# Nanobody recognition of a bacterial condensation domain-containing protein

The target is a bacterial condensation domain-containing protein, and the binder is a nanobody of 117 residues. All structures and binding effects described here are computed, and none is measured.

Target sequence: MVLRSVSPSADIGSLRMWHVTLTVSGESQPIDHVRQALERLSHAHPFLLEARYGNDRAELRYWEEAEGMDAAVAIASAMWGTNERSSRLPGWDVVGLQVLDRQTYLLHEPLRVLPPEGRIAPF

Starting nanobody sequence: QLQLVESGGGLVQAGGSLRLSCTASGSTSTMGWFRQGPGKEREFVASIVVRVDETYYVDSVKGRFTISRDNAKNTLYLQMNSLKSEDTAVYYCAAKEIASIHGPVHWGKGTRVTVSS

The predicted pose of the binder on its target:
Amino acid sequence: MVLRSVSPSADIGSLRMWHVTLTVSGESQPIDHVRQALERLSHAHPFLLEARYGNDRAELRYWEEAEGMDAAVAIASAMWGTNERSSRLPGWDVVGLQVLDRQTYLLHEPLRVLPPEGRIAPF
Amino acid sequence: QLQLVESGGGLVQAGGSLRLSCTASGSTSTMGWFRQGPGKEREFVASIVVRVDETYYVDSVKGRFTISRDNAKNTLYLQMNSLKSEDTAVYYCAAKEIASIHGPVHWGKGTRVTVSS
Repeated sequence: MVLRSVSPSADIGSLRMWHVTLTVSGESQPIDHVRQALERLSHAHPFLLEARYGNDRAELRYWEEAEGMDAAVAIASAMWGTNERSSRLPGWDVVGLQVLDRQTYLLHEPLRVLPPEGRIAPF
Repeated sequence: QLQLVESGGGLVQAGGSLRLSCTASGSTSTMGWFRQGPGKEREFVASIVVRVDETYYVDSVKGRFTISRDNAKNTLYLQMNSLKSEDTAVYYCAAKEIASIHGPVHWGKGTRVTVSS
């Protein structure tokens, strides 16, 4: 069971959509190891919009639901450390986090189509 | 619990069209279509983030597939035109419930699409 009540319409107005950009970084790894780790992460997070990576860092983008900024930040901060995929990149930690509500995101970064190389690609 | 039921799959000749449907038993925040071809891992096809009113597509289907949603019926559609043999797969509907902290994703059982040459 998810953490919400069985009457979801009663909760709709309290939730907001947050655009998350999460940056993780750590010791340099072979590029194929990083790619494989992010592909595995995408199975656990199938609505991930985009992941870009290099040998020592990755940038993940997605929409998250939360009642407020503090909740959105808490959910996003926990995403990396609780996934089986993060254990394939030992020592990599969250080094950056941007959380924007829908209105703010649309003013600063117009919505984009997914890149031609796919959702998971090098920088 | 959120239930997702897909329909609309079938056998079609290359160049043809199919429309897939997925009905959700409750309110959703994001819905999408994924597919798994023979011997392949499940891959993203298209999604709609309902509360942002935005759609996303994998590049290989742009211009051929259109995702849409009927909010009153809680039904997600995938209109597939100009089908190619590489589109052959089991197509899965996926959705996140509204207000789902940690957001478990719910999956349908899938509907088979076979594109013959």

Numbering runs sequentially along each chain and follows no antibody scheme. The site on the target spans strands bearing Met17, Leu49, Trp63, Glu64 and Glu65, loops bearing Leu15, Pro46 and Phe47, and helices bearing Ile75, Met79, Arg102 and Glu109. Each trial mutates the running best, which at first is the starting nanobody.

## Trial 1: Val52Gln and Glu54Arg

Binder Val52 rests against target Met17, Trp63 and Arg102, and its backbone hydrogen-bonds to that arginine. Binder Glu54 touches target Leu111. Carrying Val52Gln and Glu54Arg, the binder is predicted to attach far less firmly. No reliable bound arrangement emerges. A polar amide may suit the greasy patch poorly, or the new arginine may repel target Arg102, but the effects cannot be separated.

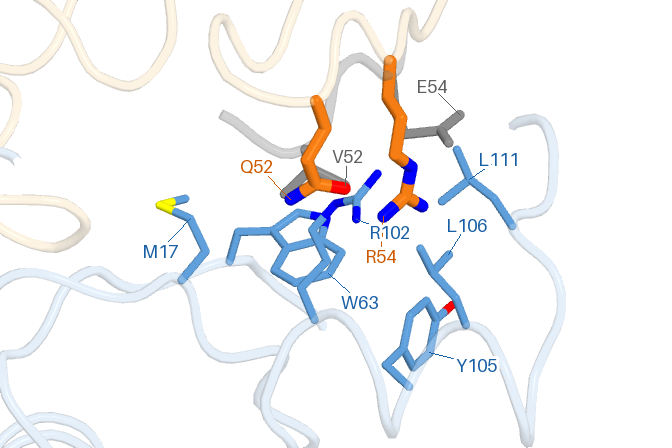
Val52Gln and Glu54Arg are overlaid on the earlier pose, with old side chains gray, new ones orange, and target residues including Met17, Trp63 and Arg102 blue. Throughout, dashed lines are the polar contacts of just the one model drawn; some don't hold up in repeat predictions, and the text doesn't count them.

## Trial 2: Val49Ile and Val52Ile

Both binder valines touch target Trp63, and each gains a carbon. The resulting complex is likely about as tight as with the running best. Binder Ile49 also reaches target Met17, but the nanobody shifts, losing the hydrogen bonds from its position 52 to target Arg102 and from its Arg51 to target Leu15. Gains and losses may cancel, and the pair is not kept.

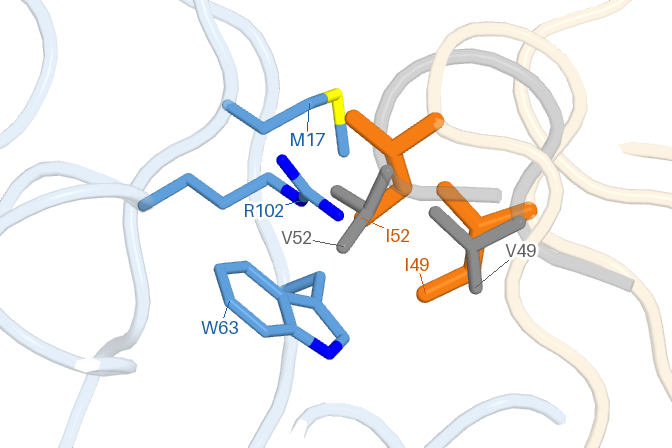
Val49Ile and Val52Ile appear with target Met17, Trp63 and Arg102.

## Trial 3: Ser47Gly and Glu54Asp

Binder Ser47 lies against target Phe47, and binder Glu54 against target Leu111. Shortening both yields a binder expected to grip about as firmly as the running best. In a shifted pose, binder Gly47 has no lasting contact and binder Arg51 loses its salt bridge to target Glu65. A hydrogen bond from binder Asp54 to target Trp63 and new packing around target Leu48 may compensate. Neither mutation is retained.

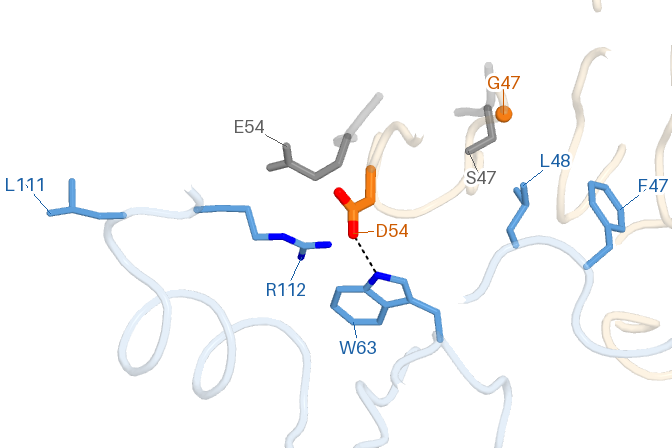
Ser47Gly and Glu54Asp appear with target Phe47, Leu48, Trp63 and Leu111.

## Trial 4: Gly32Ala

Binder Gly32 only grazes target Phe47, and alanine adds a methyl group. Predicted engagement of the target wanes sharply, and the variant has no dependable pose. The position may need glycine's small size or backbone freedom, although the contacts do not explain so large a loss.

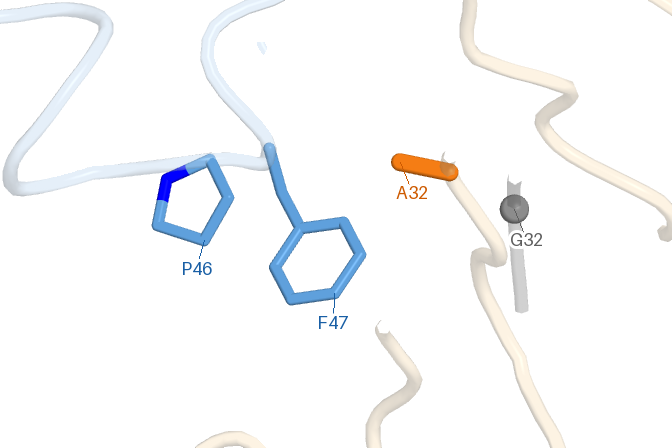
Gly32Ala appears beside target Pro46 and Phe47.

## Trial 5: Gly32Leu

The same glycine, at the edge of target Phe47, now becomes leucine. The prediction for Gly32Leu is poorer binding. Binder Leu32 meets target Pro46 and Phe47, but the pose moves and binder Phe34, Ser47 and Ala94 all lose that phenyl ring. The leucine probably fills space the ring otherwise occupies. Bulk cannot be the whole explanation, since the smaller alanine fares worse.

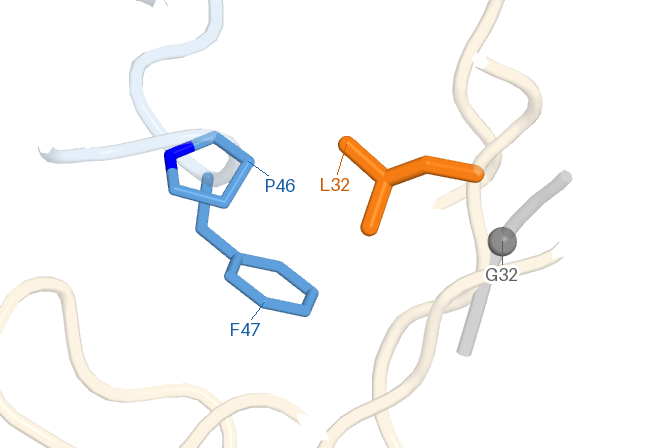
Gly32Leu appears beside target Pro46 and Phe47.

## Trial 6: Ala94Ser

Binder Ala94 also contacts target Phe47, and serine adds a hydroxyl. Against the target, Ala94Ser is computed to make a worse binder. The pose shifts and the serine merely brushes the ring. A hydroxyl is costly to strip of water, and this nonpolar partner probably offers little in return.

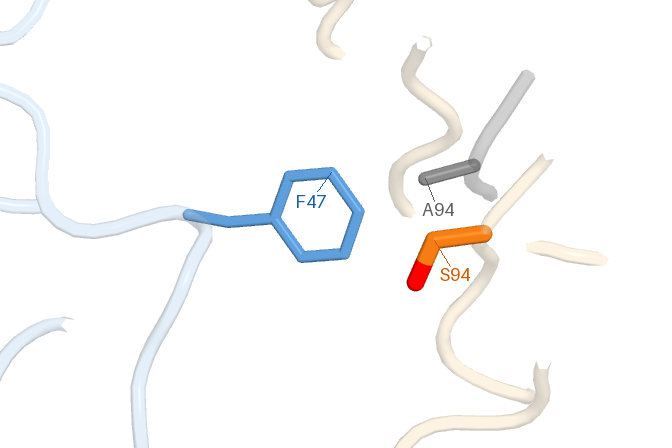
Ala94Ser appears with target Phe47.

## Trial 7: Val49Pro

Binder Val49 leans on target Trp63. Carrying Val49Pro, the binder is expected to attach far less firmly, and it cannot be placed with confidence. Proline restricts the backbone and lacks an amide hydrogen, so it may distort this part of the binding surface.

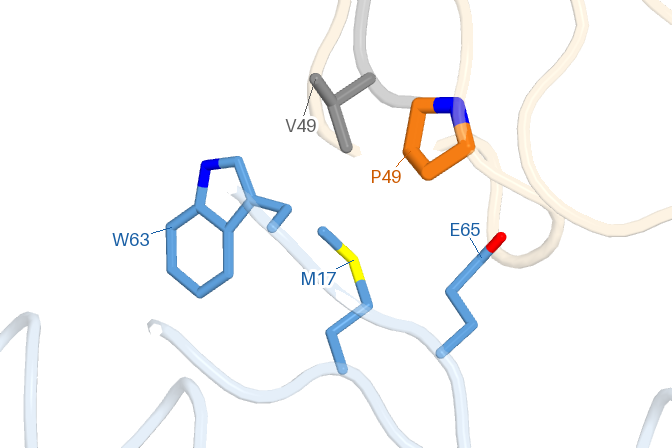
Val49Pro appears with target Met17, Trp63 and Glu65.

## Trial 8: Ala99Phe and Ser100Leu

Binder Ala99 skims target Leu15 and Glu65, while binder Ser100 has no consistent partner. With both enlarged, the complex is likely much looser than with the running best. No trustworthy pose results. The hydrophobic side chains may crowd the interface or reshape their loop, and neither can be blamed alone.

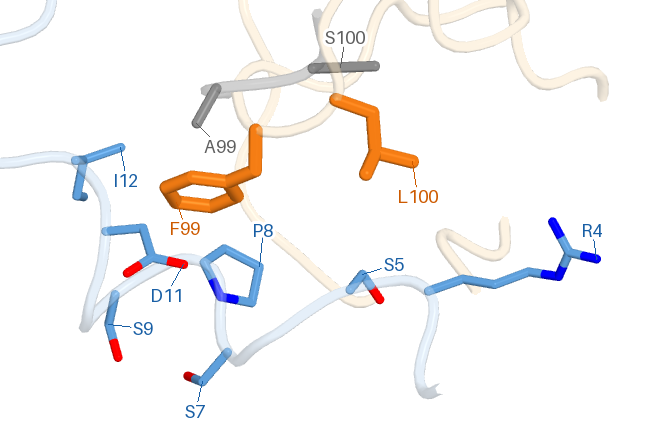
Ala99Phe and Ser100Leu appear with target residues including Arg4, Pro8 and Ile12.

## Trial 9: Val52Ile

Binder Val52, which contacts target Met17, Trp63 and Arg102, now changes alone. Val52Ile yields a binder predicted to grip more firmly, and it becomes the running best.

Isoleucine keeps the same partners and probably fills the space among them better. As the pose adjusts, the backbone of binder Ala99 gains a hydrogen bond to target Glu65. The hydrogen bonds lost in trial 2 are lost here too, so they appear dispensable, and the comparison suggests that Val49Ile offsets the benefit in that pair.

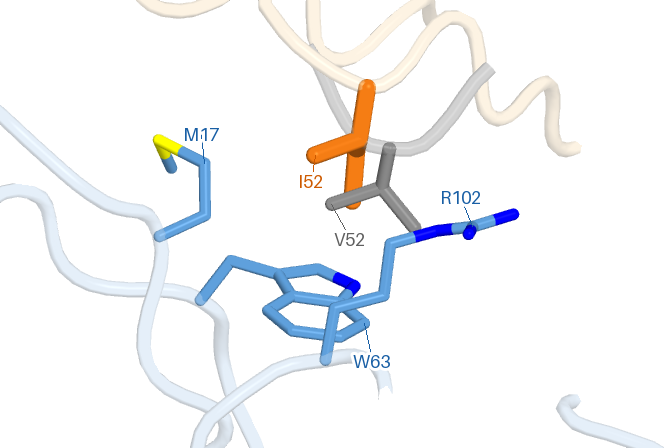
Val52Ile appears with target Met17, Trp63 and Arg102.

## Trial 10: Gly32Arg

With Ile52 carried forward, a long cationic side chain replaces binder Gly32, which scarcely reaches target Phe47. Modelled engagement falls steeply, leaving no credible pose. Arginine plausibly brings both crowding and an unpaired charge to a nonpolar recess.

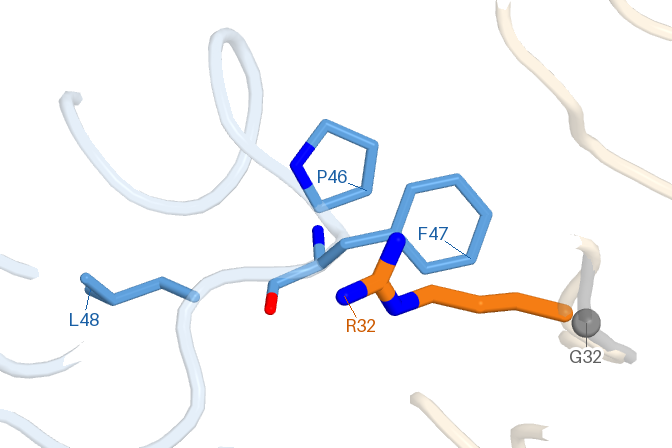
Gly32Arg is overlaid on the earlier pose beside target Pro46, Phe47 and Leu48.

## Trial 11: Arg51Tyr

Binder Arg51 forms a salt bridge with target Glu65, hydrogen-bonds to the backbone of target Ile12, and lies along target Leu15 and Met17. The computed result of Arg51Tyr is poorer binding. Tyrosine touches target Leu3 and Met17 but makes neither polar interaction, suggesting that aromatic packing cannot replace a positive charge here.

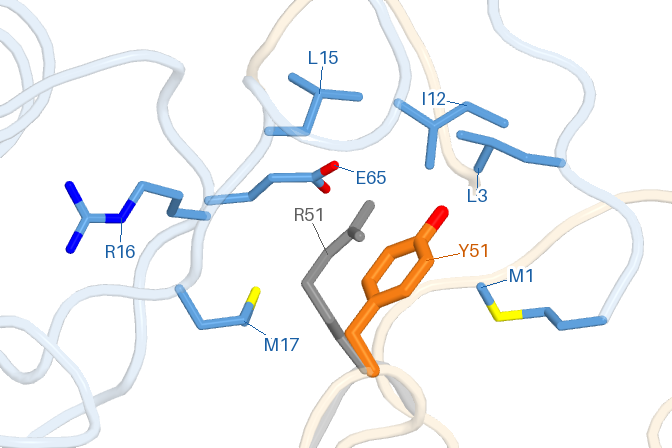
Arg51Tyr appears with target residues including Leu3, Ile12, Met17 and Glu65.

## Trial 12: Ile52Tyr

Binder Ile52 sits among target Met17, Trp63 and Arg102. Ile52Tyr is predicted to make a worse binder. Both the tyrosine and binder Val49 lose touch with target Trp63, and binder Arg51 gives up its packing against target Leu15 and Met17. Despite new hydrogen bonds elsewhere, the ring seems to fit this patch less well than a branched aliphatic group.

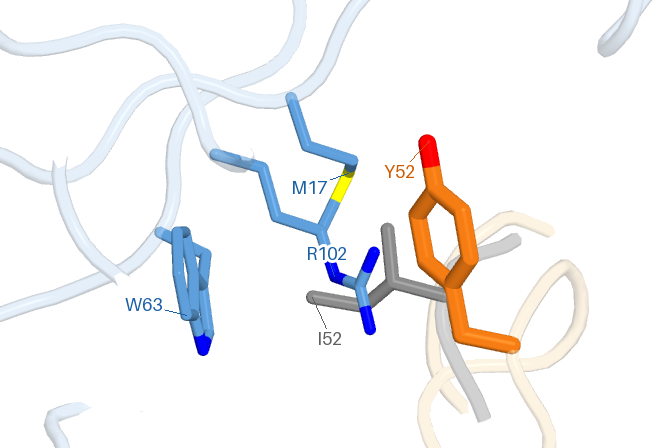
Ile52Tyr appears with target Met17, Trp63 and Arg102.

## Trial 13: Ile98Leu

Binder Ile98 touches target Ile12. Carrying Ile98Leu, the binder is expected to attach with about equal firmness. Leucine keeps that contact and adds target Glu65, while binder Arg51 loses its salt bridge but regains a hydrogen bond to the backbone of target Leu15. The position appears to accept either isomer, and isoleucine stays.

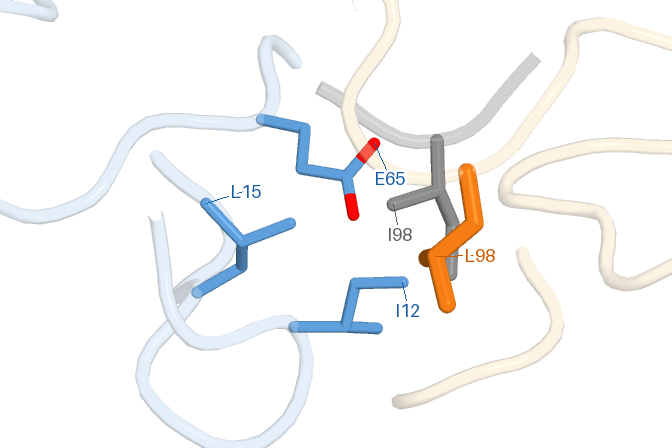
Ile98Leu appears with target Ile12, Leu15 and Glu65.

## Trial 14: Thr30Trp and Ile101Gly

Binder Thr30 contacts target Phe47, and binder Ile101 contacts target Leu3 and Ile75. The doubly mutated complex is likely looser than with the running best. Tryptophan reaches target Pro46 and Phe47, but in the shifted pose binder Phe34 and Val105 lose target Phe47, and binder Trp107 loses target Pro46. The glycine makes only glancing contacts. Crowding at one position, lost packing at the other, or both may be responsible.

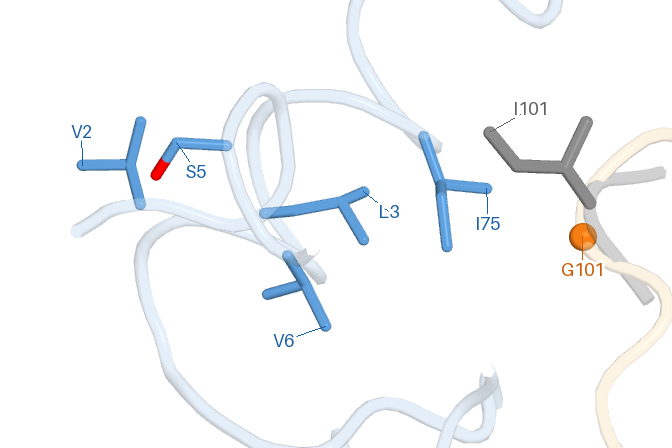
Ile101Gly appears with target residues including Leu3 and Ile75.

## Trial 15: Gly32Ile

A β-branched residue replaces binder Gly32 and its faint contact with target Phe47. Gly32Ile yields a binder modelled to grip less firmly. Isoleucine meets the ring while binder Phe34 and Ser47 lose it. Like leucine, it appears to gain its own contact at its neighbours' expense.

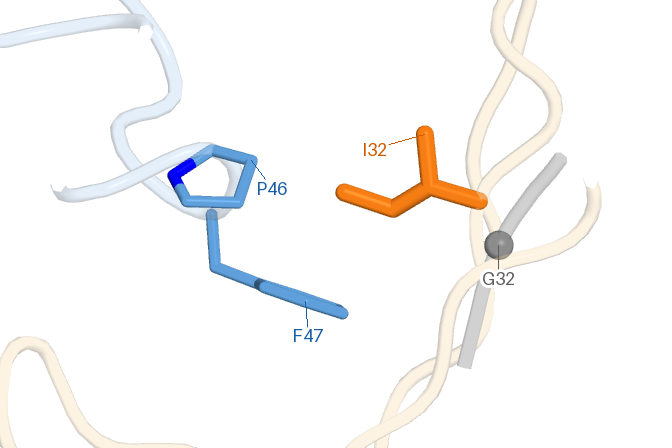
Gly32Ile appears beside target Pro46 and Phe47.

## Trial 16: Glu54Tyr

In the running best, binder Glu54 forms a salt bridge with target Arg102. Predicted engagement by the Glu54Tyr variant intensifies, making it the running best. Tyrosine settles against target Trp63, the pose shifts, and binder Tyr56 moves its hydrogen bond from that tryptophan to target Glu50. Covering an aromatic surface may be worth more here than an ion pair that competes with water.

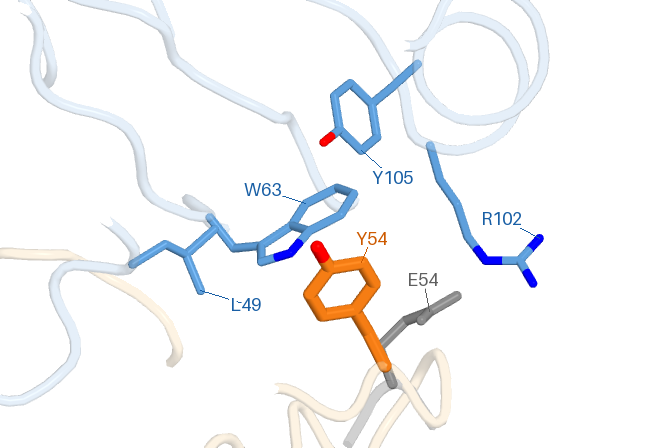
Glu54Tyr appears with target Leu49, Trp63, Arg102 and Tyr105.

## Trial 17: Gly32Asp and Ile101Tyr

Binder Gly32 still grazes target Phe47. Binder Ile101 now nestles against target His45, Tyr62 and Met79, its backbone hydrogen-bonding to target His45 and Glu64. The prediction for this pair is much poorer binding, with no reliable pose. A carboxylate beside the phenyl ring could suffice to explain it, but the tyrosine's share is unknown.

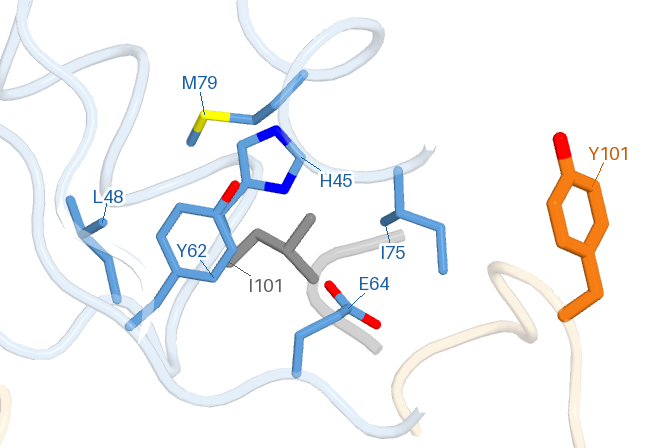
Ile101Tyr is overlaid on the earlier pose near target His45, Tyr62, Glu64 and Met79.

## Trial 18: Arg51Lys and His102Asn

Binder Arg51 pairs with target Glu65 and touches target Leu15, hydrogen-bonding to its backbone. Binder His102 rests on target Met79. Together, Arg51Lys and His102Asn are computed to make a better binder, and both are kept.

Lysine preserves the salt bridge and hydrogen bond and lies against target Met17, while asparagine only skims the target. Binder Tyr54 gains contact with target Leu49 and a hydrogen bond to target Glu109. Better seating of that tyrosine may underlie the gain, which cannot be assigned to either mutation alone.

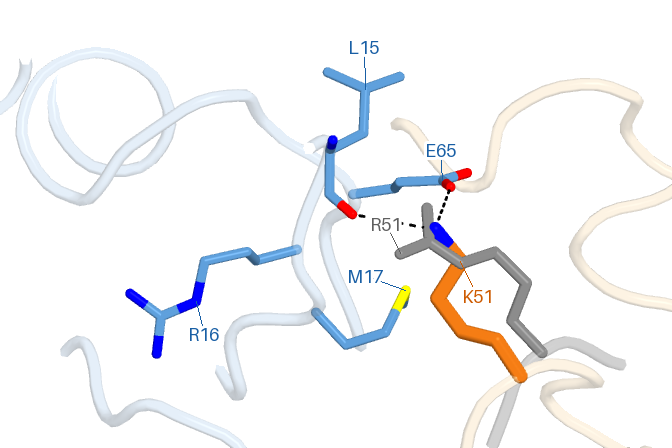
Arg51Lys appears with target Leu15, Arg16, Met17 and Glu65.

## The best design and what the target favors

The overall best carries Arg51Lys, Val52Ile, Glu54Tyr and His102Asn. It is predicted to bind far better than the starting nanobody, with a confidently modelled interface.

Final sequence: QLQLVESGGGLVQAGGSLRLSCTASGSTSTMGWFRQGPGKEREFVASIVVKIDYTYYVDSVKGRFTISRDNAKNTLYLQMNSLKSEDTAVYYCAAKEIASINGPVHWGKGTRVTVSS

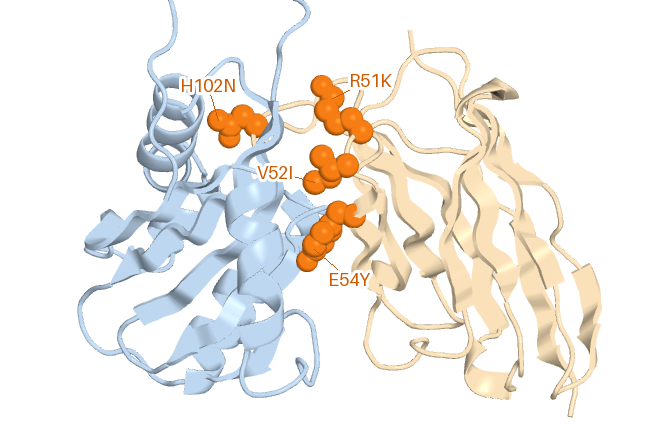
The whole final complex shows the target in pale blue and the binder in pale orange, with side chains that differ from the start as orange spheres.

The predictions favor a binder that cradles target Pro46 and Phe47 with its own Thr30, Phe34, Ser47, Ala94, Lys96, Val105 and Trp107. Within this cradle, glycine is preferred at position 32 and alanine over serine at 94. Over target Met17 and Trp63, they favor branched aliphatic side chains on the binder, valine at 49 and isoleucine at 52, beside a tyrosine at 54 that both packs and hydrogen-bonds.

Target Glu65 is best met by a flexible positive side chain at binder position 51, with lysine favored in combination with Asn102. Binder residues 99 to 101 add hydrogen bonds to target Glu64 and Glu65, and binder position 98 accepts isoleucine or leucine.

On the binder, the predictions argue against a side chain at 32, proline at 49, and tyrosine at 51 or 52. Tested only as pairs, glutamine at 52 with arginine at 54, bulky residues at 99 and 100, and tryptophan at 30 with glycine at 101 are also disfavored.